# Minibinder replacements against a Pedobacter transposase IS200-like domain-containing protein

The target was a transposase IS200-like domain-containing protein from Pedobacter.

Target sequence: MNTRKSIRLPDYDYSQAGEYFITICVNNRLNRLGEISDGKNILSVEGKIVDKWIVQLTEKFQTISIDDYIIMPNHIHLIIEIIHQNENQPSEIDKEEDHEKWRIARSKMLLPKIINYLKSNSSIEINRLNNEIGNKFWQPNYYEHIVRNEKEHLNISFYIENNPATWEEDRFNQPT

Starting binder: MDYFSIDELTKEEFKELAKKGAKLMEKKLKEREENGETQKEMVLKMTDEEFDLYMIAQMYKIIYGQ

All structures and outcomes were computed by a prediction model, not measured, and real binding may differ.

## Round 1: p.Ile62His

Binder Ile62, in helix 3, lay against target Phe21, Ile156 and Tyr159. Binding of the histidine variant was predicted to fall below that of the parent, the best design so far.

His62 kept those neighbours and hydrogen-bonded to target Asn163 and the Ile156 backbone, but the binder shifted, losing the salt bridge from its Glu26 to target Arg171. A polar ring probably suited this hydrophobic patch poorly.

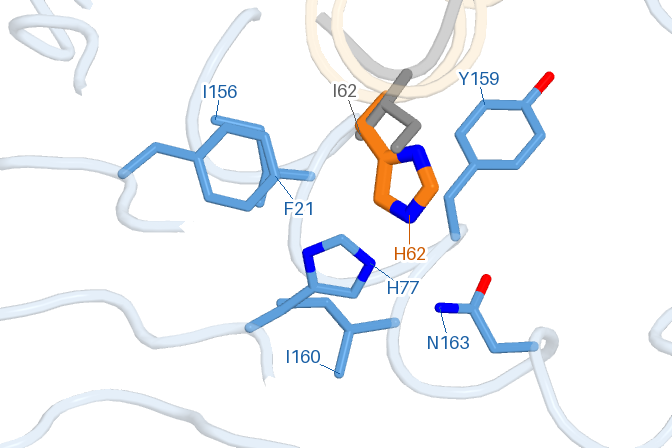
Replacement p.Ile62His near target Phe21, Ile156, Tyr159 and Asn163, with the old side chain gray, the new one orange and target residues blue. These views use one predicted model apiece and draw its polar contacts as dashes; the discussion ignores those that don't recur across predictions.

## Round 2: p.Lys40Arg + p.Asp52Tyr + p.Met59His + p.Ile62Val

Binder Lys40, in helix 2, touched target Leu30. In helix 3, Asp52 hydrogen-bonded to target Tyr143, Met59 contacted Phe21 and Tyr143, and Ile62 occupied the patch beside Phe21. The combination appeared to hurt predicted binding severely.

No reliable complex emerged. Placing histidine against the aromatic rings may have been costly, but no replacement was isolated.

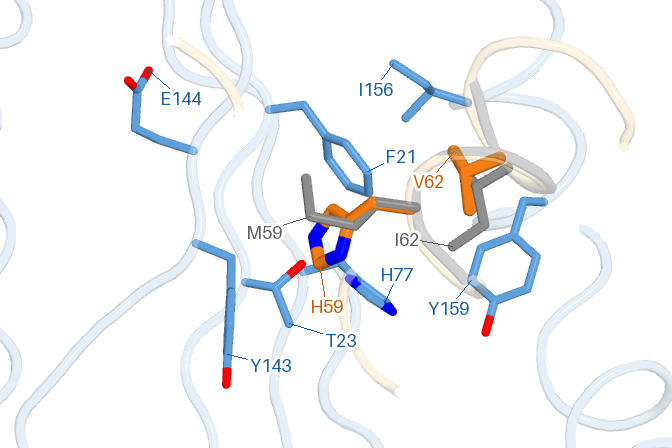
Replacements p.Ile62Val and p.Met59His, overlaid on the parent's pose, near target Phe21, Tyr143 and Ile156.

## Round 3: p.Lys40Leu

The contact between binder Lys40 and target Leu30 was next varied alone. Predicted binding was about the same with leucine.

Leu40 only grazed Leu30, suggesting that this contact contributed little. The starting design remained the parent.

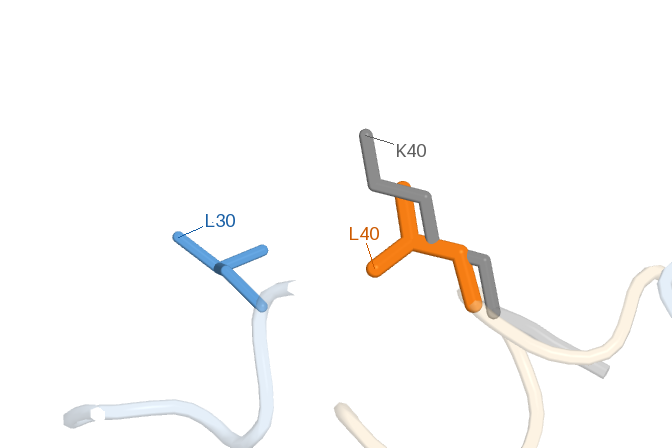
Replacement p.Lys40Leu beside target Leu30.

## Round 4: p.Arg32Ile

Binder Arg32, in helix 1, hydrogen-bonded to the backbone of target Gln174 and Pro175 and touched Thr176. The modelled result was a loss of binding relative to the parent.

Ile32, shorter and unable to donate side-chain hydrogen bonds, made no lasting contact. The binder shifted, and its Phe4 lost backbone pairing with target Glu144, so the cost may have extended beyond the replaced residue.

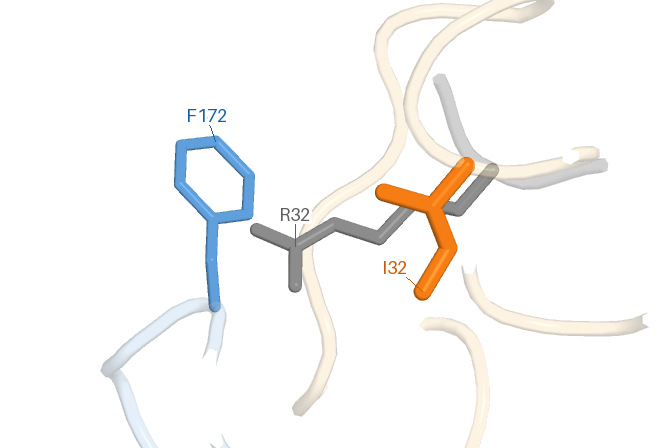
Replacement p.Arg32Ile near target Phe172, with the parent overlaid on the variant's pose.

## Round 5: p.Phe4Trp + p.Asp52Arg + p.Ile63Ser + p.Gly65Leu

Binder Phe4, in the N-terminal strand, paired with the backbone of target Tyr142 and Glu144 and touched Tyr143, the partner of binder Asp52. Binder Ile63, in helix 3, lay against target His145, Glu152 and Ile156, while Gly65 grazed target Asn155. These changes were predicted to hurt binding greatly.

The model found no dependable placement. Serine's smaller, polar side chain at position 63 was one plausible cause among several.

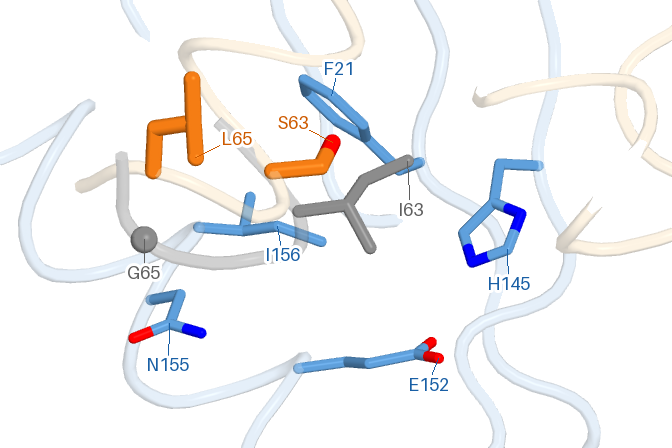
Replacements p.Ile63Ser and p.Gly65Leu, overlaid on the parent's pose, near target His145, Glu152, Asn155 and Ile156.

## Round 6: p.Phe4Tyr + p.Glu26Lys + p.Gln39Phe + p.Ile62Ala

Binder Phe4 paired with the target strand, Glu26 in helix 1 formed a salt bridge with target Arg171, and Ile62 contacted the Phe21 patch. Binder Gln39, in helix 2, hydrogen-bonded to the target Phe172 backbone and touched Asn173 through Pro175. Predicted binding was stronger, and this variant became the parent.

Tyr4 preserved the pairing, Lys26 made no lasting contact, and Phe39 settled against target Trp167 and Glu168. Ala62 retained Phe21 and Tyr159 and formed a backbone hydrogen bond with Ile156. Binder Val43 and Met46 gained backbone hydrogen bonds with target Arg29, while binder Arg32 lost its bonds to the target's tail. Aromatic packing at position 39 or reduced bulk at 62 may have helped, but neither was tested alone.

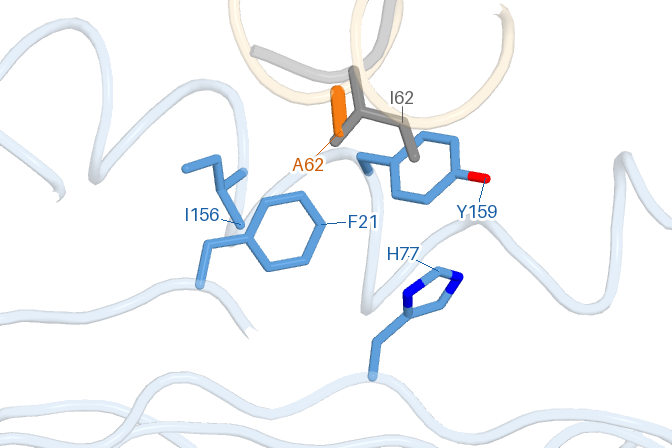
Replacement p.Ile62Ala near target Phe21, Ile156 and Tyr159.

## Round 7: p.Asp2Trp

Binder Asp2, in the N-terminal loop, skimmed target Pro140, Asn141 and Tyr142. The tryptophan variant was computed to bind on a par with the parent.

Trp2 touched the same residues just as lightly, suggesting that this peripheral site offered its ring no pocket.

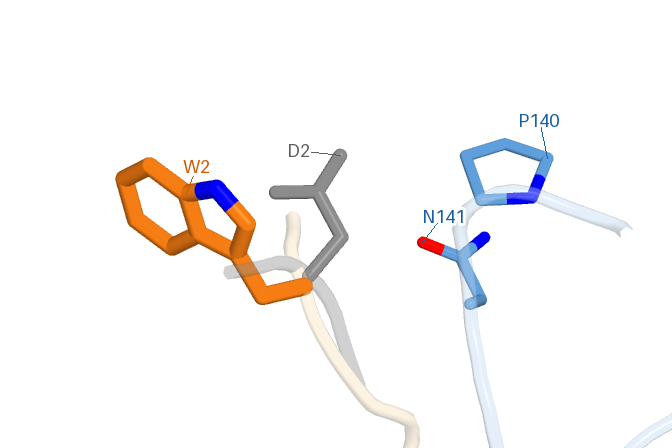
Replacement p.Asp2Trp near target Pro140 and Asn141.

## Round 8: p.Asp2Glu + p.Asp52Trp + p.Lys61Tyr + p.Gln66Val

Binder Asp2 was peripheral, Asp52 hydrogen-bonded to target Tyr143, Lys61 in helix 3 touched target Tyr159, and the terminal Gln66 had no lasting partner. The set appeared neutral for predicted binding and was not retained.

Trp52 rested on Tyr143, and Tyr61 reached target Arg171 as well as Tyr159, while Glu2 and Val66 remained marginal. The Asp52 hydrogen bond therefore seemed dispensable, at least with this added packing.

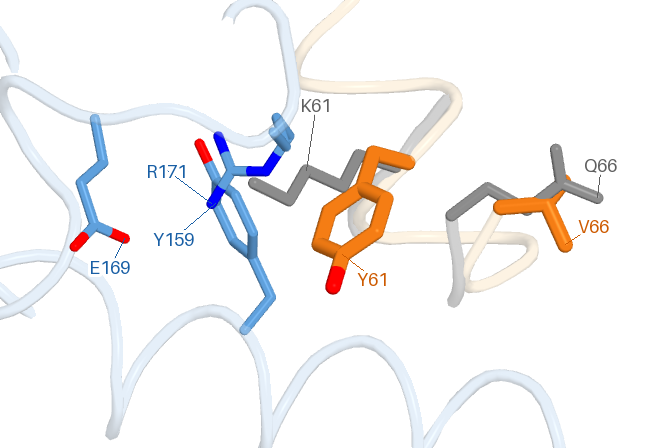
Replacements p.Lys61Tyr and p.Gln66Val, with target Tyr159, Glu169 and Arg171.

## Round 9: p.Leu29His + p.Asp48Tyr + p.Met59Val + p.Ile63Phe

Binder Leu29, in helix 1, touched target Phe172, and Asp48, in helix 3, formed a salt bridge with target Arg29. Binder Met59 and Ile63 both contacted target Phe21, with Ile63 also against His145, Glu152 and Ile156. Predicted binding was much weaker.

The complex could not be modelled with confidence. Removal of the acidic partner for Arg29 and added bulk at position 63 were both possible causes.

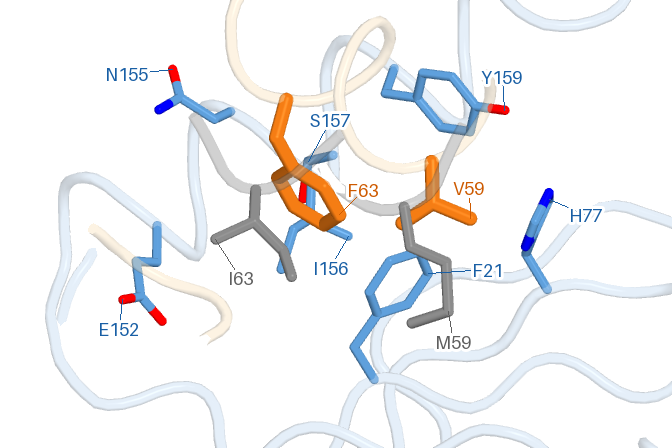
Replacements p.Ile63Phe and p.Met59Val, overlaid on the parent's pose, near target Phe21, Glu152 and Ile156.

## Round 10: p.Leu29Ile + p.Lys40His + p.Asp48Tyr + p.Ile63Leu

Binder Leu29, Asp48 and Ile63 held the contacts just described, and Lys40 brushed target Asn31. The prediction was a large loss of binding relative to the parent.

The binder shifted. Ile29 kept target Phe172, His40 hydrogen-bonded to target Asn31, and Tyr48 exchanged the salt bridge for a hydrogen bond to target Asn28. Leu63 kept its neighbours except Phe21. The new hydrogen bonds perhaps could not offset the lost charge pair or the altered shape at position 63.

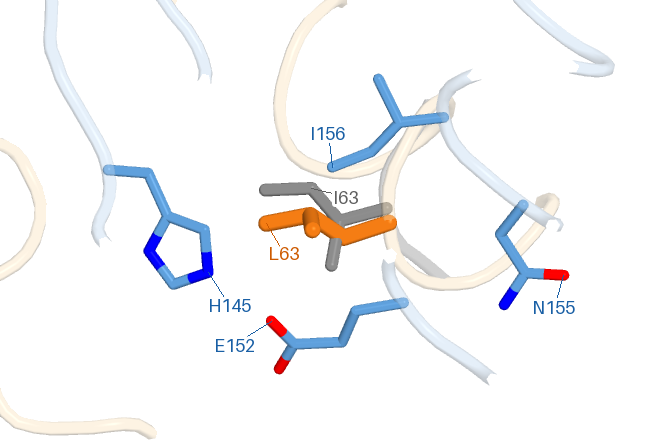
Replacement p.Ile63Leu near target His145, Glu152 and Ile156, with the parent overlaid on the variant's pose.

## Round 11: p.Met59Ile

Binder Met59 lay against the rings of target Phe21 and Tyr143. Isoleucine appeared to help predicted binding and was carried forward.

Ile59 kept both partners, and binder Ser5 lost a hydrogen bond to target Glu144, so the contacts did not explain the gain. A less flexible hydrophobic side chain may have fitted the rings better.

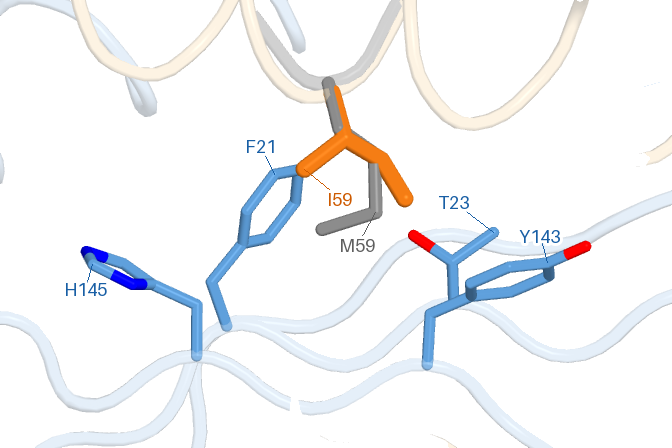
Replacement p.Met59Ile near target Phe21, Thr23, Tyr143 and His145.

## Round 12: p.Met46Leu

Binder Met46, in the loop before helix 3, made a backbone hydrogen bond with target Arg29. Modelled binding after the replacement was essentially unchanged.

Leu46 kept the bond, as expected for a main-chain interaction.

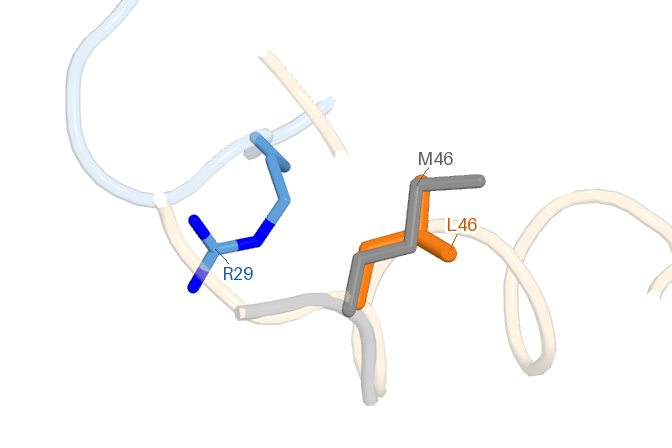
Replacement p.Met46Leu beside target Arg29.

## Round 13: p.Met1Thr + p.Met46Asp + p.Phe51Trp + p.Gly65Leu

Binder Met1 had no lasting contact, Met46 bonded to target Arg29, Phe51 in helix 3 lay against target Cys25 and Arg29, and Gly65 grazed target Asn155. The variant was predicted to bind less well than the parent.

Trp51 kept Arg29 but traded Cys25 for target Asn74. Asp46 retained the backbone bond, and Thr1 and Leu65 made little or no contact. The binder shifted and its Val43 lost the hydrogen bond with Arg29, possibly because the larger ring fitted poorly.

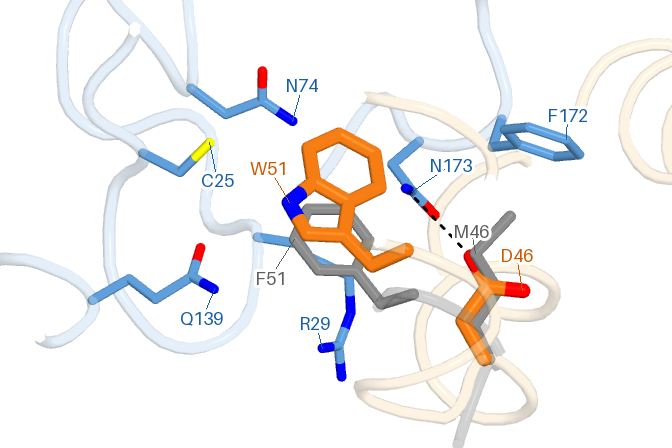
Replacements p.Phe51Trp and p.Met46Asp near target Cys25, Arg29 and Asn74.

## Round 14: p.Val43Ile

Binder Val43, in helix 2, rested on target Arg29 and bonded to it through the backbone. Isoleucine seemed to make little difference to predicted binding.

Ile43 preserved both interactions, and its extra carbon apparently added nothing useful.

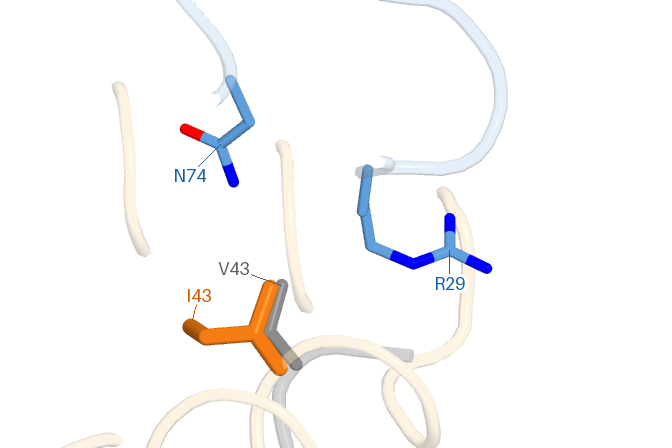
Replacement p.Val43Ile near target Arg29 and Asn74.

## Round 15: p.Glu37Asp

Binder Glu37, in the loop before helix 2, brushed target Phe172. Computed binding was about the same with aspartate.

The shorter Asp37 lost that slight contact, which had probably mattered little.

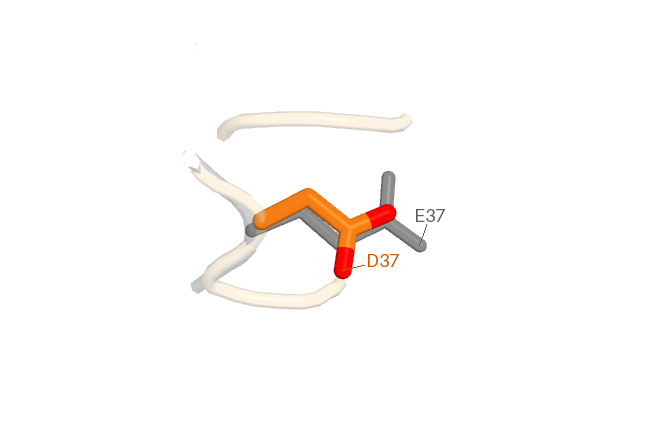
Replacement p.Glu37Asp, with no target residue close enough to be drawn.

## Round 16: p.Ile6Leu + p.Tyr54Gln + p.Ile59Val + p.Gly65Ser

Binder Ile6, just after the strand, touched target Glu144 and paired with its backbone. Binder Tyr54, in helix 3, had no lasting partner, Ile59 contacted target Phe21 and Tyr143, and Gly65 grazed target Asn155. The modelled outcome was a loss of binding against the parent.

Leu6 kept only the backbone bond, Val59 no longer reached Tyr143, and Gln54 and Ser65 touched the target lightly. Reduced packing at positions 6 and 59 may have been responsible.

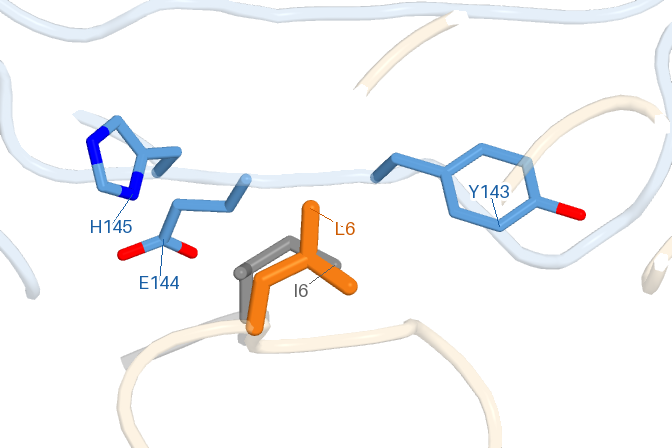
Replacement p.Ile6Leu near target Tyr143, Glu144 and His145.

## Round 17: p.Ile63Phe

Binder Ile63 lay against target His145, Glu152 and Ile156 and made a backbone hydrogen bond with Asn155. Phenylalanine alone appeared to hurt predicted binding severely.

No reliable complex was obtained, suggesting that the ring did not fit this site. This replacement could by itself have explained round 9.

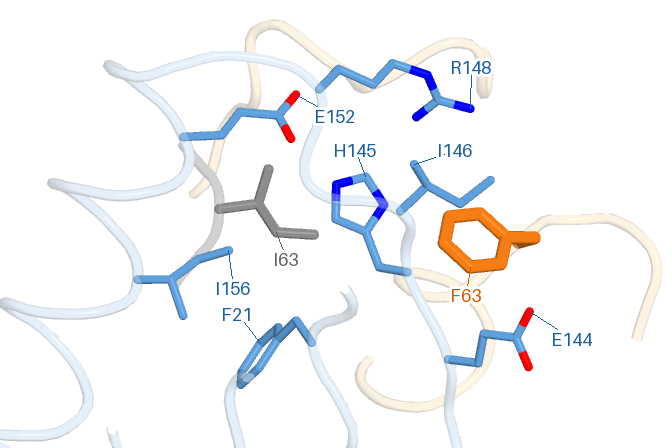
Replacement p.Ile63Phe, overlaid on the parent's pose, near target His145, Glu152 and Ile156.

## Final design

The best design, from round 11, carried p.Phe4Tyr + p.Glu26Lys + p.Gln39Phe + p.Met59Ile + p.Ile62Ala. It had a confidently modelled interface and was predicted to bind far better than the starting binder.

Final binder: MDYYSIDELTKEEFKELAKKGAKLMKKKLKEREENGETFKEMVLKMTDEEFDLYMIAQIYKAIYGQ

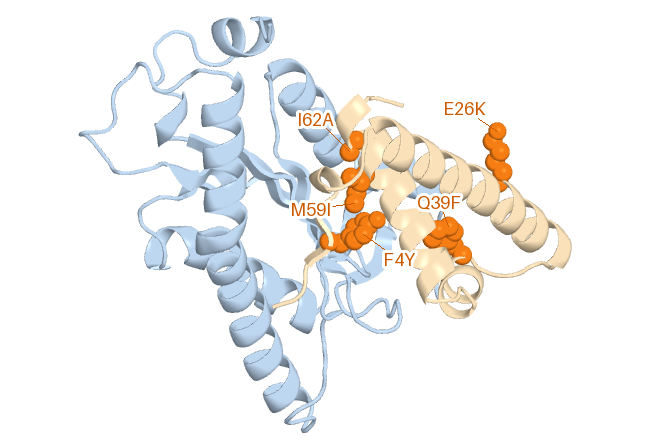
The final complex, with the target pale blue, the binder pale orange and side chains differing from the start as orange spheres.

## What the predictions favored

The predictions favored hydrophobic side chains of closely matched size along binder helix 3: isoleucine at 59 against target Phe21 and Tyr143, and isoleucine at 63 against His145, Glu152 and Ile156. Alanine at 62, phenylalanine at 39 against target Trp167, and tyrosine at 4 were supported only as part of one combination.

The favored design also paired binder Tyr4 and Ile6 with the target backbone at Tyr142 and Glu144, and placed acidic Asp7 against target Arg148. Target Arg29 was held by a salt bridge from binder Asp48, packing from Phe51 and Val43, and backbone bonds from positions 43 and 46.

The clearest choices to avoid were phenylalanine at binder position 63, histidine at 62 and isoleucine at 32. Other residues at 63, tyrosine at 48, tryptophan at 51, and valine or histidine at 59 were disfavored only in combinations. Single replacements at 2, 37, 40, 43 and 46 left predicted binding about the same.